Interviewer: The target is a DUF1905 domain-containing protein from unclassified Sphingomonas.
Target sequence: MTDSDDPTHEFETALWRWTPEPPAKGSWHFVTIDGEAADAIRALGFERRMLGGARGFGAVRLRASVNGVPFETSAFPQKESGGYLLPVKAAVRKAAGVGEGDLVTIGLWA
Starting binder sequence: SVFEFFNFKALEKYADNPDSEESKRDIGALAALLVSADYDDLLEQVVKSKNKKLKKAVLDALKEHVGEDSKEYKEIRKKILQ

Computed backbone of the complex, before any changes:
Amino acid sequence: MTDSDDPTHEFETALWRWTPEPPAKGSWHFVTIDGEAADAIRALGFERRMLGGARGFGAVRLRASVNGVPFETSAFPQKESGGYLLPVKAAVRKAAGVGEGDLVTIGLWA
Amino acid sequence: SVFEFFNFKALEKYADNPDSEESKRDIGALAALLVSADYDDLLEQVVKSKNKKLKKAVLDALKEHVGEDSKEYKEIRKKILQ
């Protein structure tokens, strides 16, 4: 049993950047979630759909942290792998002092 | 895959048929991305769209995802309804 403030899952992974093909602009930062953490997110999303909640291609709203910096975000299914992508917006990256290629500690409340 | 929602062509298909089940699902994912990621390019594309039904569908999905009183919803709503 976890304490109410502790993440249910915690792991290290690389922060990576995705840039669309031109002429589209911008870039996005993600971490990839797989394994037991992805299973937990999928179960949470399923529960919410059965209760009439979530929309959006299986996106699951949840509380997360990057190197202890908390934020709310959505995990997006990565259909081919069964895993999830978790975007890490610029404000969170700045607060955590992290960027593309950095190994980061992810906390999830799922 | 989620990368389809980052593509301008994916947004174009919603302009023609925003009320289909597929469009509603994908518009919901788009709404979640708009508040969770740095997707200014896609937000600009929604703002520039002349499809009022698509804009309303995006706003409804945002409201459901983050709540009508949230700062994120209010900020994005102003931009979309300008």
Everything we discuss, structures and binding effects alike, is computed rather than measured: plausible, but only a prediction. The first mutant joins A32Y to S36E, both on the binder's helix 2. What do the old residues touch, and does the pair improve complementarity at the interface with the target?

Designer: A32 rests against the target's F76. S36 hydrogen-bonds to the target's R61 and S74, including the S74 backbone, and sits against T73. No, predicted binding worsens, and by a lot. The model no longer settles on a reliable placement for either new side chain. Both are much larger than what they replace, and E36 adds a charge, so crowding is a fair guess, but the pair can't be split. The starting design remains the running best.

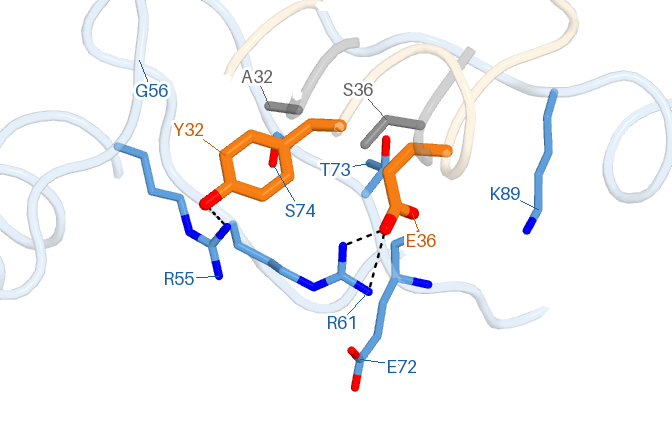
Close-up of S36E and A32Y, with the old side chains gray, the new ones orange and target residues R55, G56, R61, E72, T73, S74 and K89 blue. Here and below, any dashes link polar atoms that lie close in one sampled model; the text follows the consensus of the predictions, so the two can differ.

Interviewer: Next, F3Y with L33F. F3 is a loop residue lying among the target's W16, W18, F30 and L85, and L33, on helix 2, touches W28 and F76. Predict the consequence for target engagement.

Designer: Probably no change in engagement. Y3 keeps W18 and F30, gains W28, and gives up W16 and L85. F33 holds the same two partners as the leucine, while the binder's V2 lets go of F76. Both new residues are still largely hydrophobic rings, which may be why the trade comes out even. Neither mutation is carried forward.

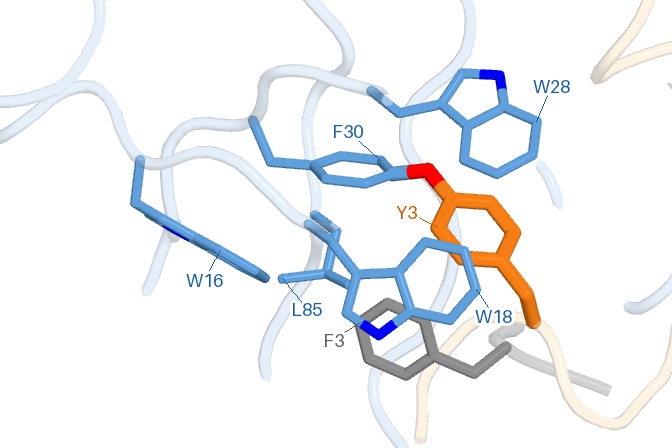
Close-up of F3Y, with target residues W16, W18, W28, F30 and L85.

Interviewer: Now F6S and K24R. F6, in the loop, sits against the target's W18 and W28, while K24, on helix 2, has no lasting contact. Say what the pair does to the interaction with the target.

Designer: It tightens the interaction, by prediction. S6 still reaches both tryptophans despite its size. R24 comes near the target's R55, a like charge and so no obvious benefit. Elsewhere, the binder's D41 gains a hydrogen bond to the backbone of the target's K25. These contacts don't really explain the gain, and the two mutations aren't separated. Both enter the running best.

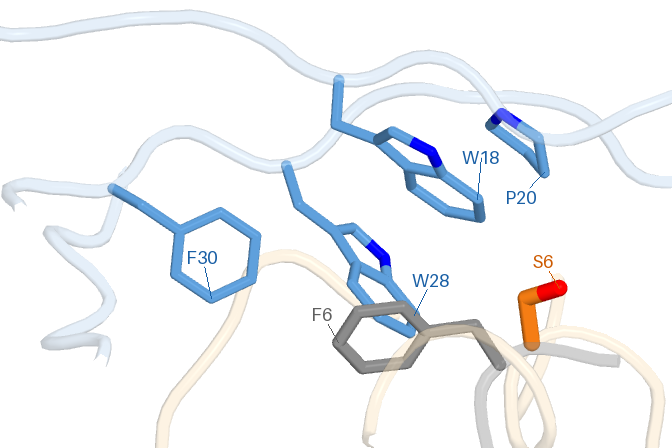
Close-up of F6S, with target residues W18, P20, W28 and F30.

Interviewer: Y39A is a single mutation, in the loop after helix 2. Y39 leans on the target's W28 in the starting design but has no steady contact in the running best. Does Y39A do anything to binding at all?

Designer: Yes, it is predicted to strengthen it, and the effect is large. A39 only grazes W28, and S36 picks up a contact with the target's P87. Perhaps the big ring was taking up room without earning it, though the contacts alone don't prove that. Y39A joins the running best.

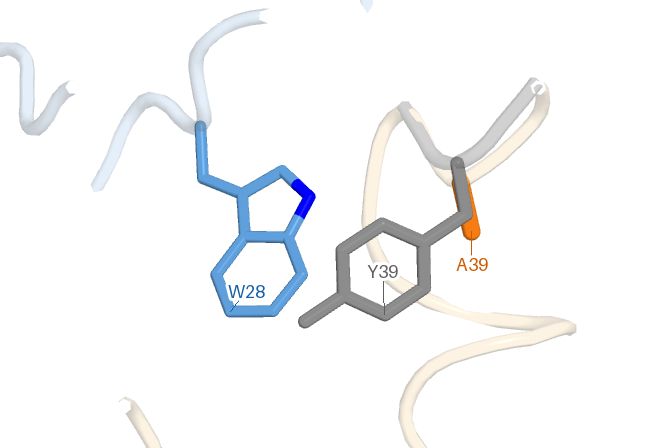
Close-up of Y39A, with target residue W28.

Interviewer: S36G comes alone. S36 now hydrogen-bonds to the target's R61 and S74, side chain and backbone of the latter, and touches P87. Tag the S36G variant with one of: better, worse, tie.

Designer: Worse, by prediction. G36 makes only faint contact with T73, P87, V88 and K89. Glycine has no side chain, so the serine's hydrogen bonds have nothing to replace them, which is the likely reason. D41's bond to the K25 backbone and the binder V66's contact with R61 go too. The serine stays.

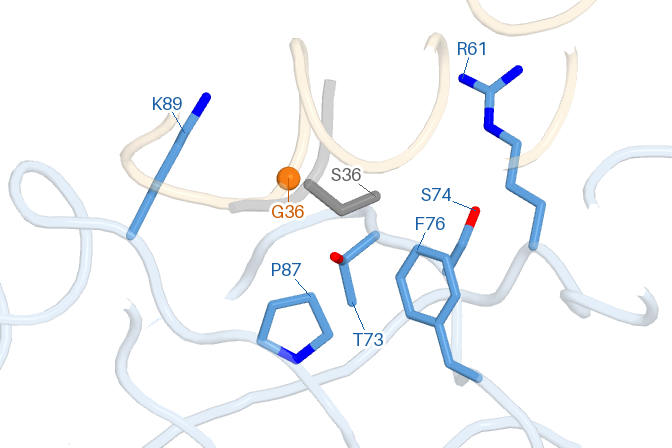
Close-up of S36G, with target residues R61, T73, S74, F76, P87 and K89.

Interviewer: Then A32L with D38H. A32 touches F76. D38, in the loop, forms a salt bridge with the target's R93, hydrogen-bonds to the A90 backbone, sits against K89 and A90, and uses its own backbone to bond W28. Does this improve complementarity at the interface?

Designer: No, predicted binding worsens, again by a wide margin. Neither new residue gets a dependable placement in the model. Histidine lacks aspartate's negative charge, so losing the attraction to R93 is a plausible cost, but A32L may share the blame. The running best keeps A32 and D38.

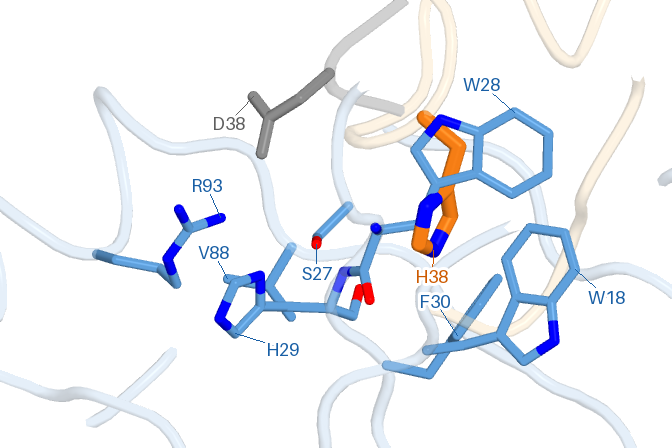
Close-up of D38H, laid onto the earlier design's pose, with target residues W18, S27, W28, H29, F30, V88 and R93.

Interviewer: The next mutant has S6L and V35Y. S6 touches W18 and W28; V35, on helix 2, offers only a backbone hydrogen bond to the target's K89. Predict the consequence for target engagement.

Designer: Probably much weaker engagement. L6 meets the same two tryptophans. Y35 keeps the backbone bond and adds plenty: contact with R61 and T73, and a hydrogen bond to the target's E72. Yet S36 loses its bond to R61 and its contact with P87. The tyrosine may be competing with the serine for R61, but S6L can't be ruled out as the cause. Neither is kept.

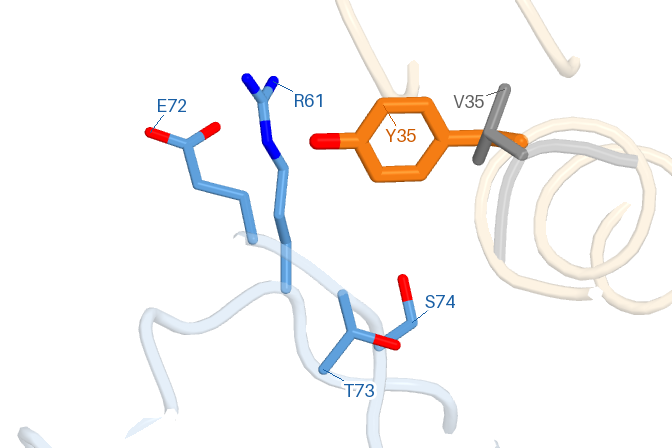
Close-up of V35Y, with target residues R61, E72, T73 and S74.

Interviewer: S36G returns, this time with R25K. R25, on helix 2, has no steady contact, and S36 has the hydrogen bonds to R61 and S74 and the contact with P87. Say what this pair does to the interaction.

Designer: It is predicted to loosen it. K25 brushes the target's F57, and G36 again has only faint contacts. That matches S36G alone, so the missing serine bonds are the likely reason, and the lysine, which keeps the arginine's charge, doesn't make up for them. The running best is unchanged.

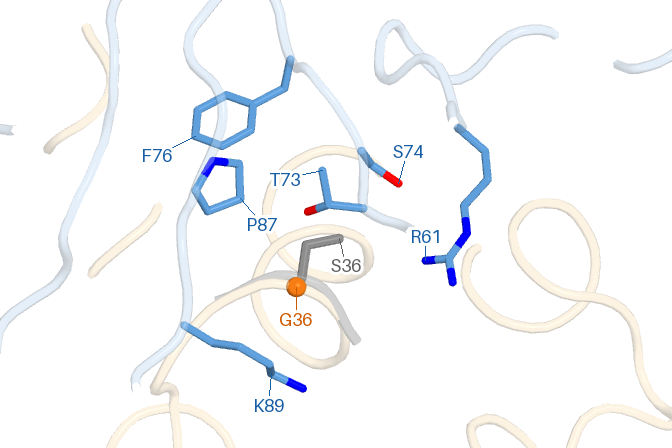
Close-up of S36G, with target residues R61, T73, S74, F76, P87 and K89.

Interviewer: R25Y and A57L come next, on helices 2 and 4. Neither old residue has a steady contact. Does the pair do anything to binding at all?

Designer: Yes, it is predicted to strengthen it. L57 now lies against the target's F57, and Y25 lightly touches F57 and P77. The binder's F5 gains W28 and F76, and D19 forms a salt bridge with R55. In exchange, V2 leaves F76 and V35 loses its backbone bond to K89. Added hydrophobic surface near F57 is a reasonable explanation, though the two mutations can't be ranked. Both are carried forward.

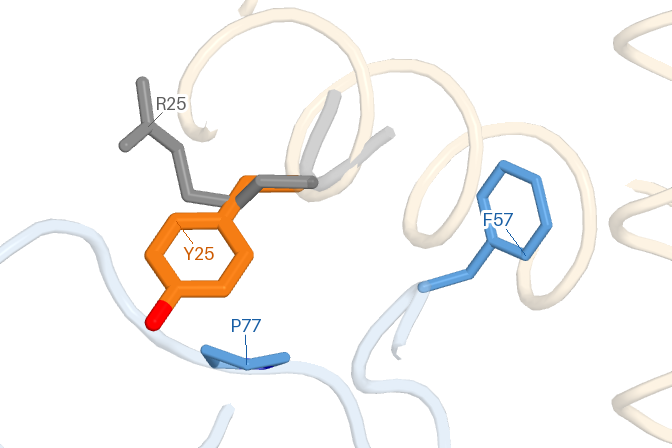
Close-up of R25Y, the old binder laid onto the new pose, with target residues F57 and P77.

Interviewer: D60E, on helix 4. D60 forms a salt bridge with the target's R55 and rests against F57. Tag the D60E variant: better, worse or tie?

Designer: Tie, by prediction. E60 keeps both contacts. The binder's P18 gains a backbone hydrogen bond to R55, while R24 loses its contact with G56. Both acids carry the same negative charge, which probably explains the even result. D60 stays in the running best.

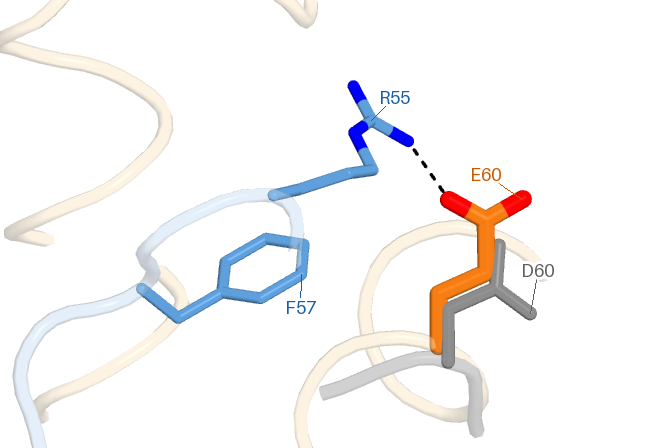
Close-up of D60E, with target residues R55 and F57.

Interviewer: L33W is next, by itself. L33 now touches W28, F30 and F76. Does it improve complementarity at the interface with the target?

Designer: No, predicted binding worsens sharply. W33 keeps all three partners and adds P87, but its neighbours suffer: F5 loses W28, D19 loses its salt bridge with R55, and R24 loses a hydrogen bond to the G56 backbone. The likely reading is that tryptophan is too bulky here and pushes the rest out of place. The leucine stays.

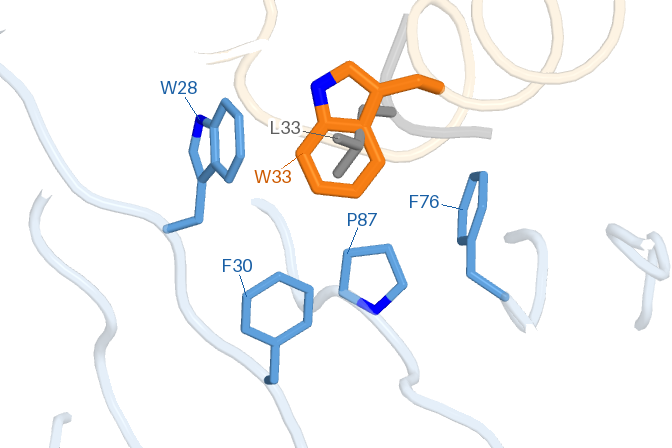
Close-up of L33W, with target residues W28, F30, F76 and P87.

Interviewer: Now R24N with E64Q. R24 hydrogen-bonds to the G56 backbone and covers G56 and F57. E64, on helix 4, touches A54 and F57 and hydrogen-bonds to the backbone of R55, G56 and F57. What is the predicted consequence?

Designer: Probably much weaker engagement. N24 has no lasting contact, and Q64 only skims A54 and R55. F5 also loses W28 and F76, and D19 loses R55. Both replacements remove a charge, and N24 is shorter as well, so a weaker grip on this target loop is the likely cause. How much each contributes is unknown. Neither is kept.

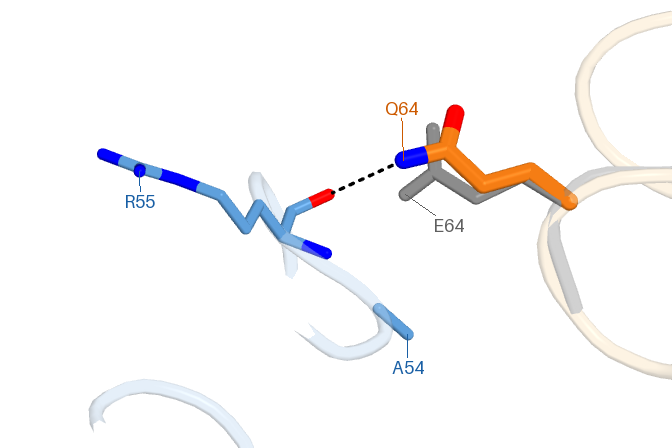
Close-up of E64Q, the old binder laid onto the new pose, with target residues A54 and R55.

Interviewer: A32W tests position 32 alone, where A32 touches only F76. Say what it does to the interaction with the target.

Designer: It loosens it, and the predicted loss is large. Yet W32 touches F30, S74, F76, L85 and P87 and hydrogen-bonds to the S74 backbone. Meanwhile F5 loses W28 and F76, and D19 loses R55. More contact at one position isn't a better interface; the large ring probably disrupts what surrounds it. A32 remains.

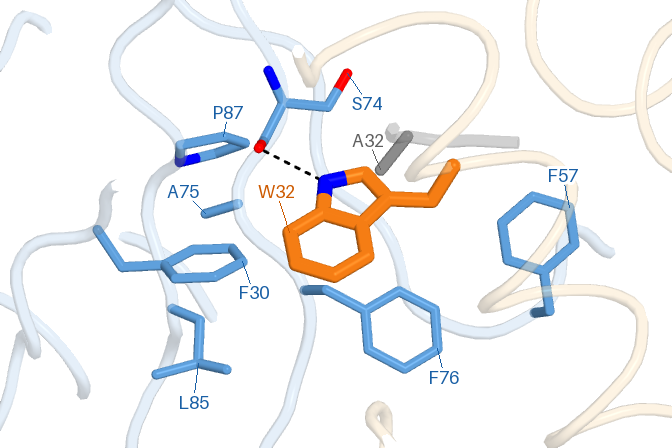
Close-up of A32W, with target residues F30, F57, S74, A75, F76, L85 and P87.

Interviewer: L30A, on helix 2, changes a residue with no steady target contact. Does it do anything to binding at all?

Designer: Yes, it is predicted to weaken it. A30 has no target contact either, but F5 loses W28 and F76, and D19 loses R55. Leucine's larger hydrophobic side chain may help support the binder itself, though the contacts can't confirm that. L30 stays.

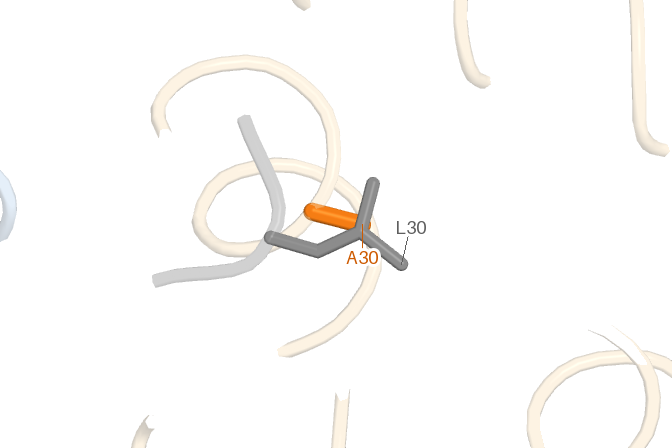
Close-up of L30A, with no target residue close enough to be drawn.

Interviewer: E4Y and A37G are both loop mutations. E4 has no steady contact; A37 touches W28. Better, worse or tie?

Designer: Worse, by prediction. Y4 finds the target's K79, but G37 merely grazes K89 and no longer covers W28. V2 gains W16, W18 and F30, while F3 loses F30 and L85, and F5 loses W28. Glycine's missing methyl group may matter, but the pair isn't separated. The running best stands.

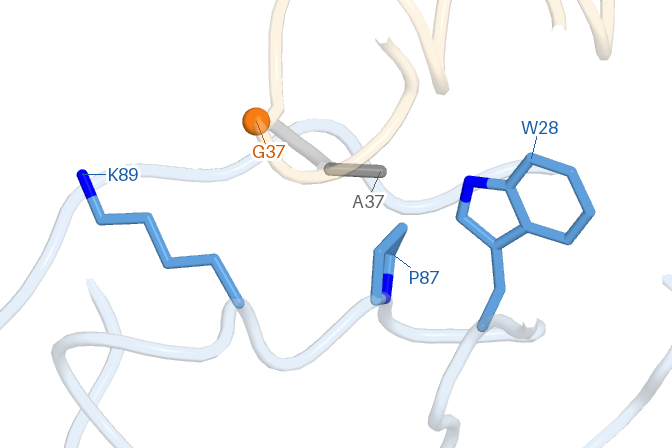
Close-up of A37G, with target residues W28, P87 and K89.

Interviewer: Next, L33Y with L57I. L33 touches W28, F30 and F76, and L57 touches the target's F57. Does the pair improve complementarity?

Designer: No, predicted binding worsens by a wide margin. Y33 keeps all three partners, but I57 has no steady contact. D19 loses R55, and R24 loses G56. Tyrosine's polar group may sit poorly among such hydrophobic neighbours, though L57I may be just as costly. Both leucines stay.

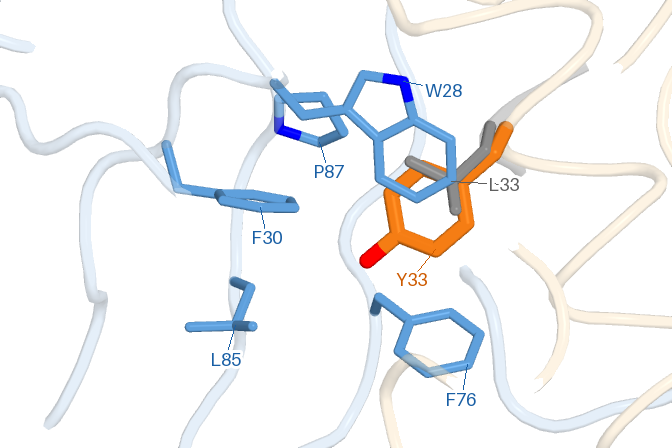
Close-up of L33Y, with target residues W28, F30, F76, L85 and P87.

Interviewer: F3V comes with L57W. F3 touches W16, W18, F30 and L85; L57 touches F57. Predict the consequence for target engagement.

Designer: Probably weaker engagement. V3 keeps only W18 and F30, and W57 has no steady contact. F5 loses W28 and F76, and D19 loses R55. Valine is smaller and has no ring to offer the aromatic patch, a likely part of the cost, but the pair shares the result. Neither is adopted.

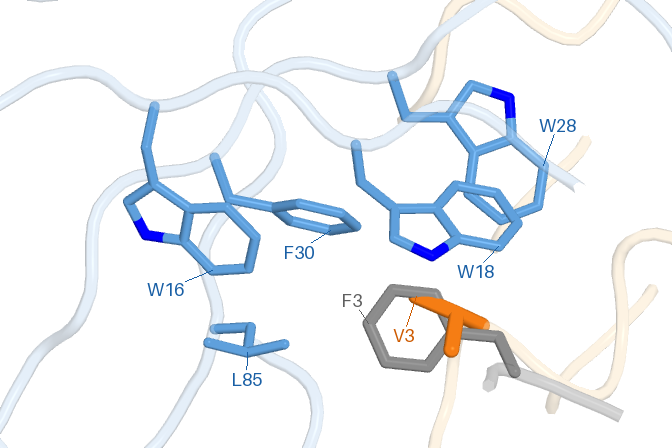
Close-up of F3V, with target residues W16, W18, W28, F30 and L85.

Interviewer: E72Q, on the binder's helix 5. The binder's E72 forms a salt bridge with the target's R61 but also sits near the target's own E72, a like charge. Say what the mutation does.

Designer: Nothing notable; the interaction is predicted to hold. Q72 only lightly touches R61. Neutral glutamine gives up an attraction and a repulsion together, which may roughly cancel. The glutamate stays.

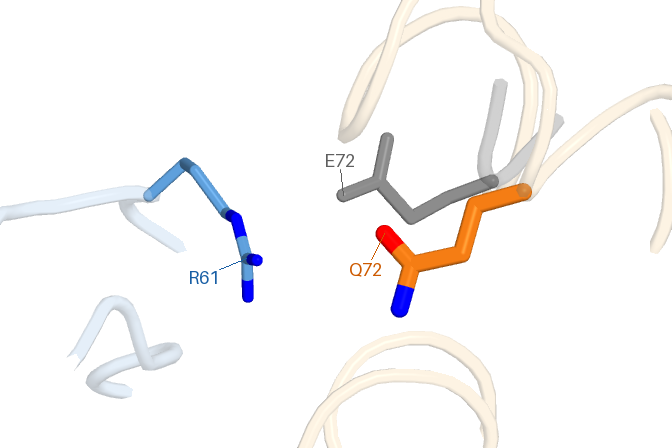
Close-up of E72Q, with target residue R61.

Interviewer: So which design finishes as the overall best?

Designer: The one carrying F6S, K24R, Y39A, R25Y and A57L, predicted to bind far better than the starting design.
Final binder sequence: SVFEFSNFKALEKYADNPDSEESRYDIGALAALLVSADADDLLEQVVKSKNKKLKKLVLDALKEHVGEDSKEYKEIRKKILQ

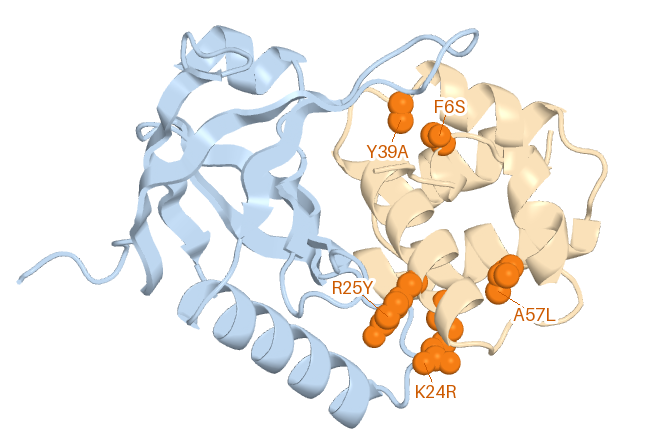
The whole final complex, with the target pale blue, the binder pale orange and the side chains that differ from the start as orange spheres.

Interviewer: What does this target want from a binder?

Designer: The predictions favor hydrophobic side chains of the right size against its aromatic patch. Position 3 suits an aromatic ring, and F5 reaches W28 and F76. Position 33 suits leucine: tryptophan alone costs a lot, tyrosine does badly in a pair, and phenylalanine passes in one. Position 32 should stay small, since tryptophan alone is far worse and leucine and tyrosine both fail in pairs.

Interviewer: And the polar positions?

Designer: S36 is worth keeping for its hydrogen bonds to R61 and S74. D38 pairs its negative charge with R93, though its only replacement was tested alongside A32L. Around the target's 54 to 57 loop, R24 and E64 hydrogen-bond to the backbone, and losing both together is costly. Position 60 wants an acid, either one, facing R55. L57 covers F57, a contact that isoleucine and tryptophan both lose. Position 72 tolerates a neutral residue.

Interviewer: What should a designer avoid?

Designer: Bulk that gains contacts while its neighbours lose theirs, as with A32W and L33W. Large residues aren't always assets: Y39A is a big predicted gain on its own, and F6S is part of another. Nor is a residue idle because it misses the target, as L30A suggests.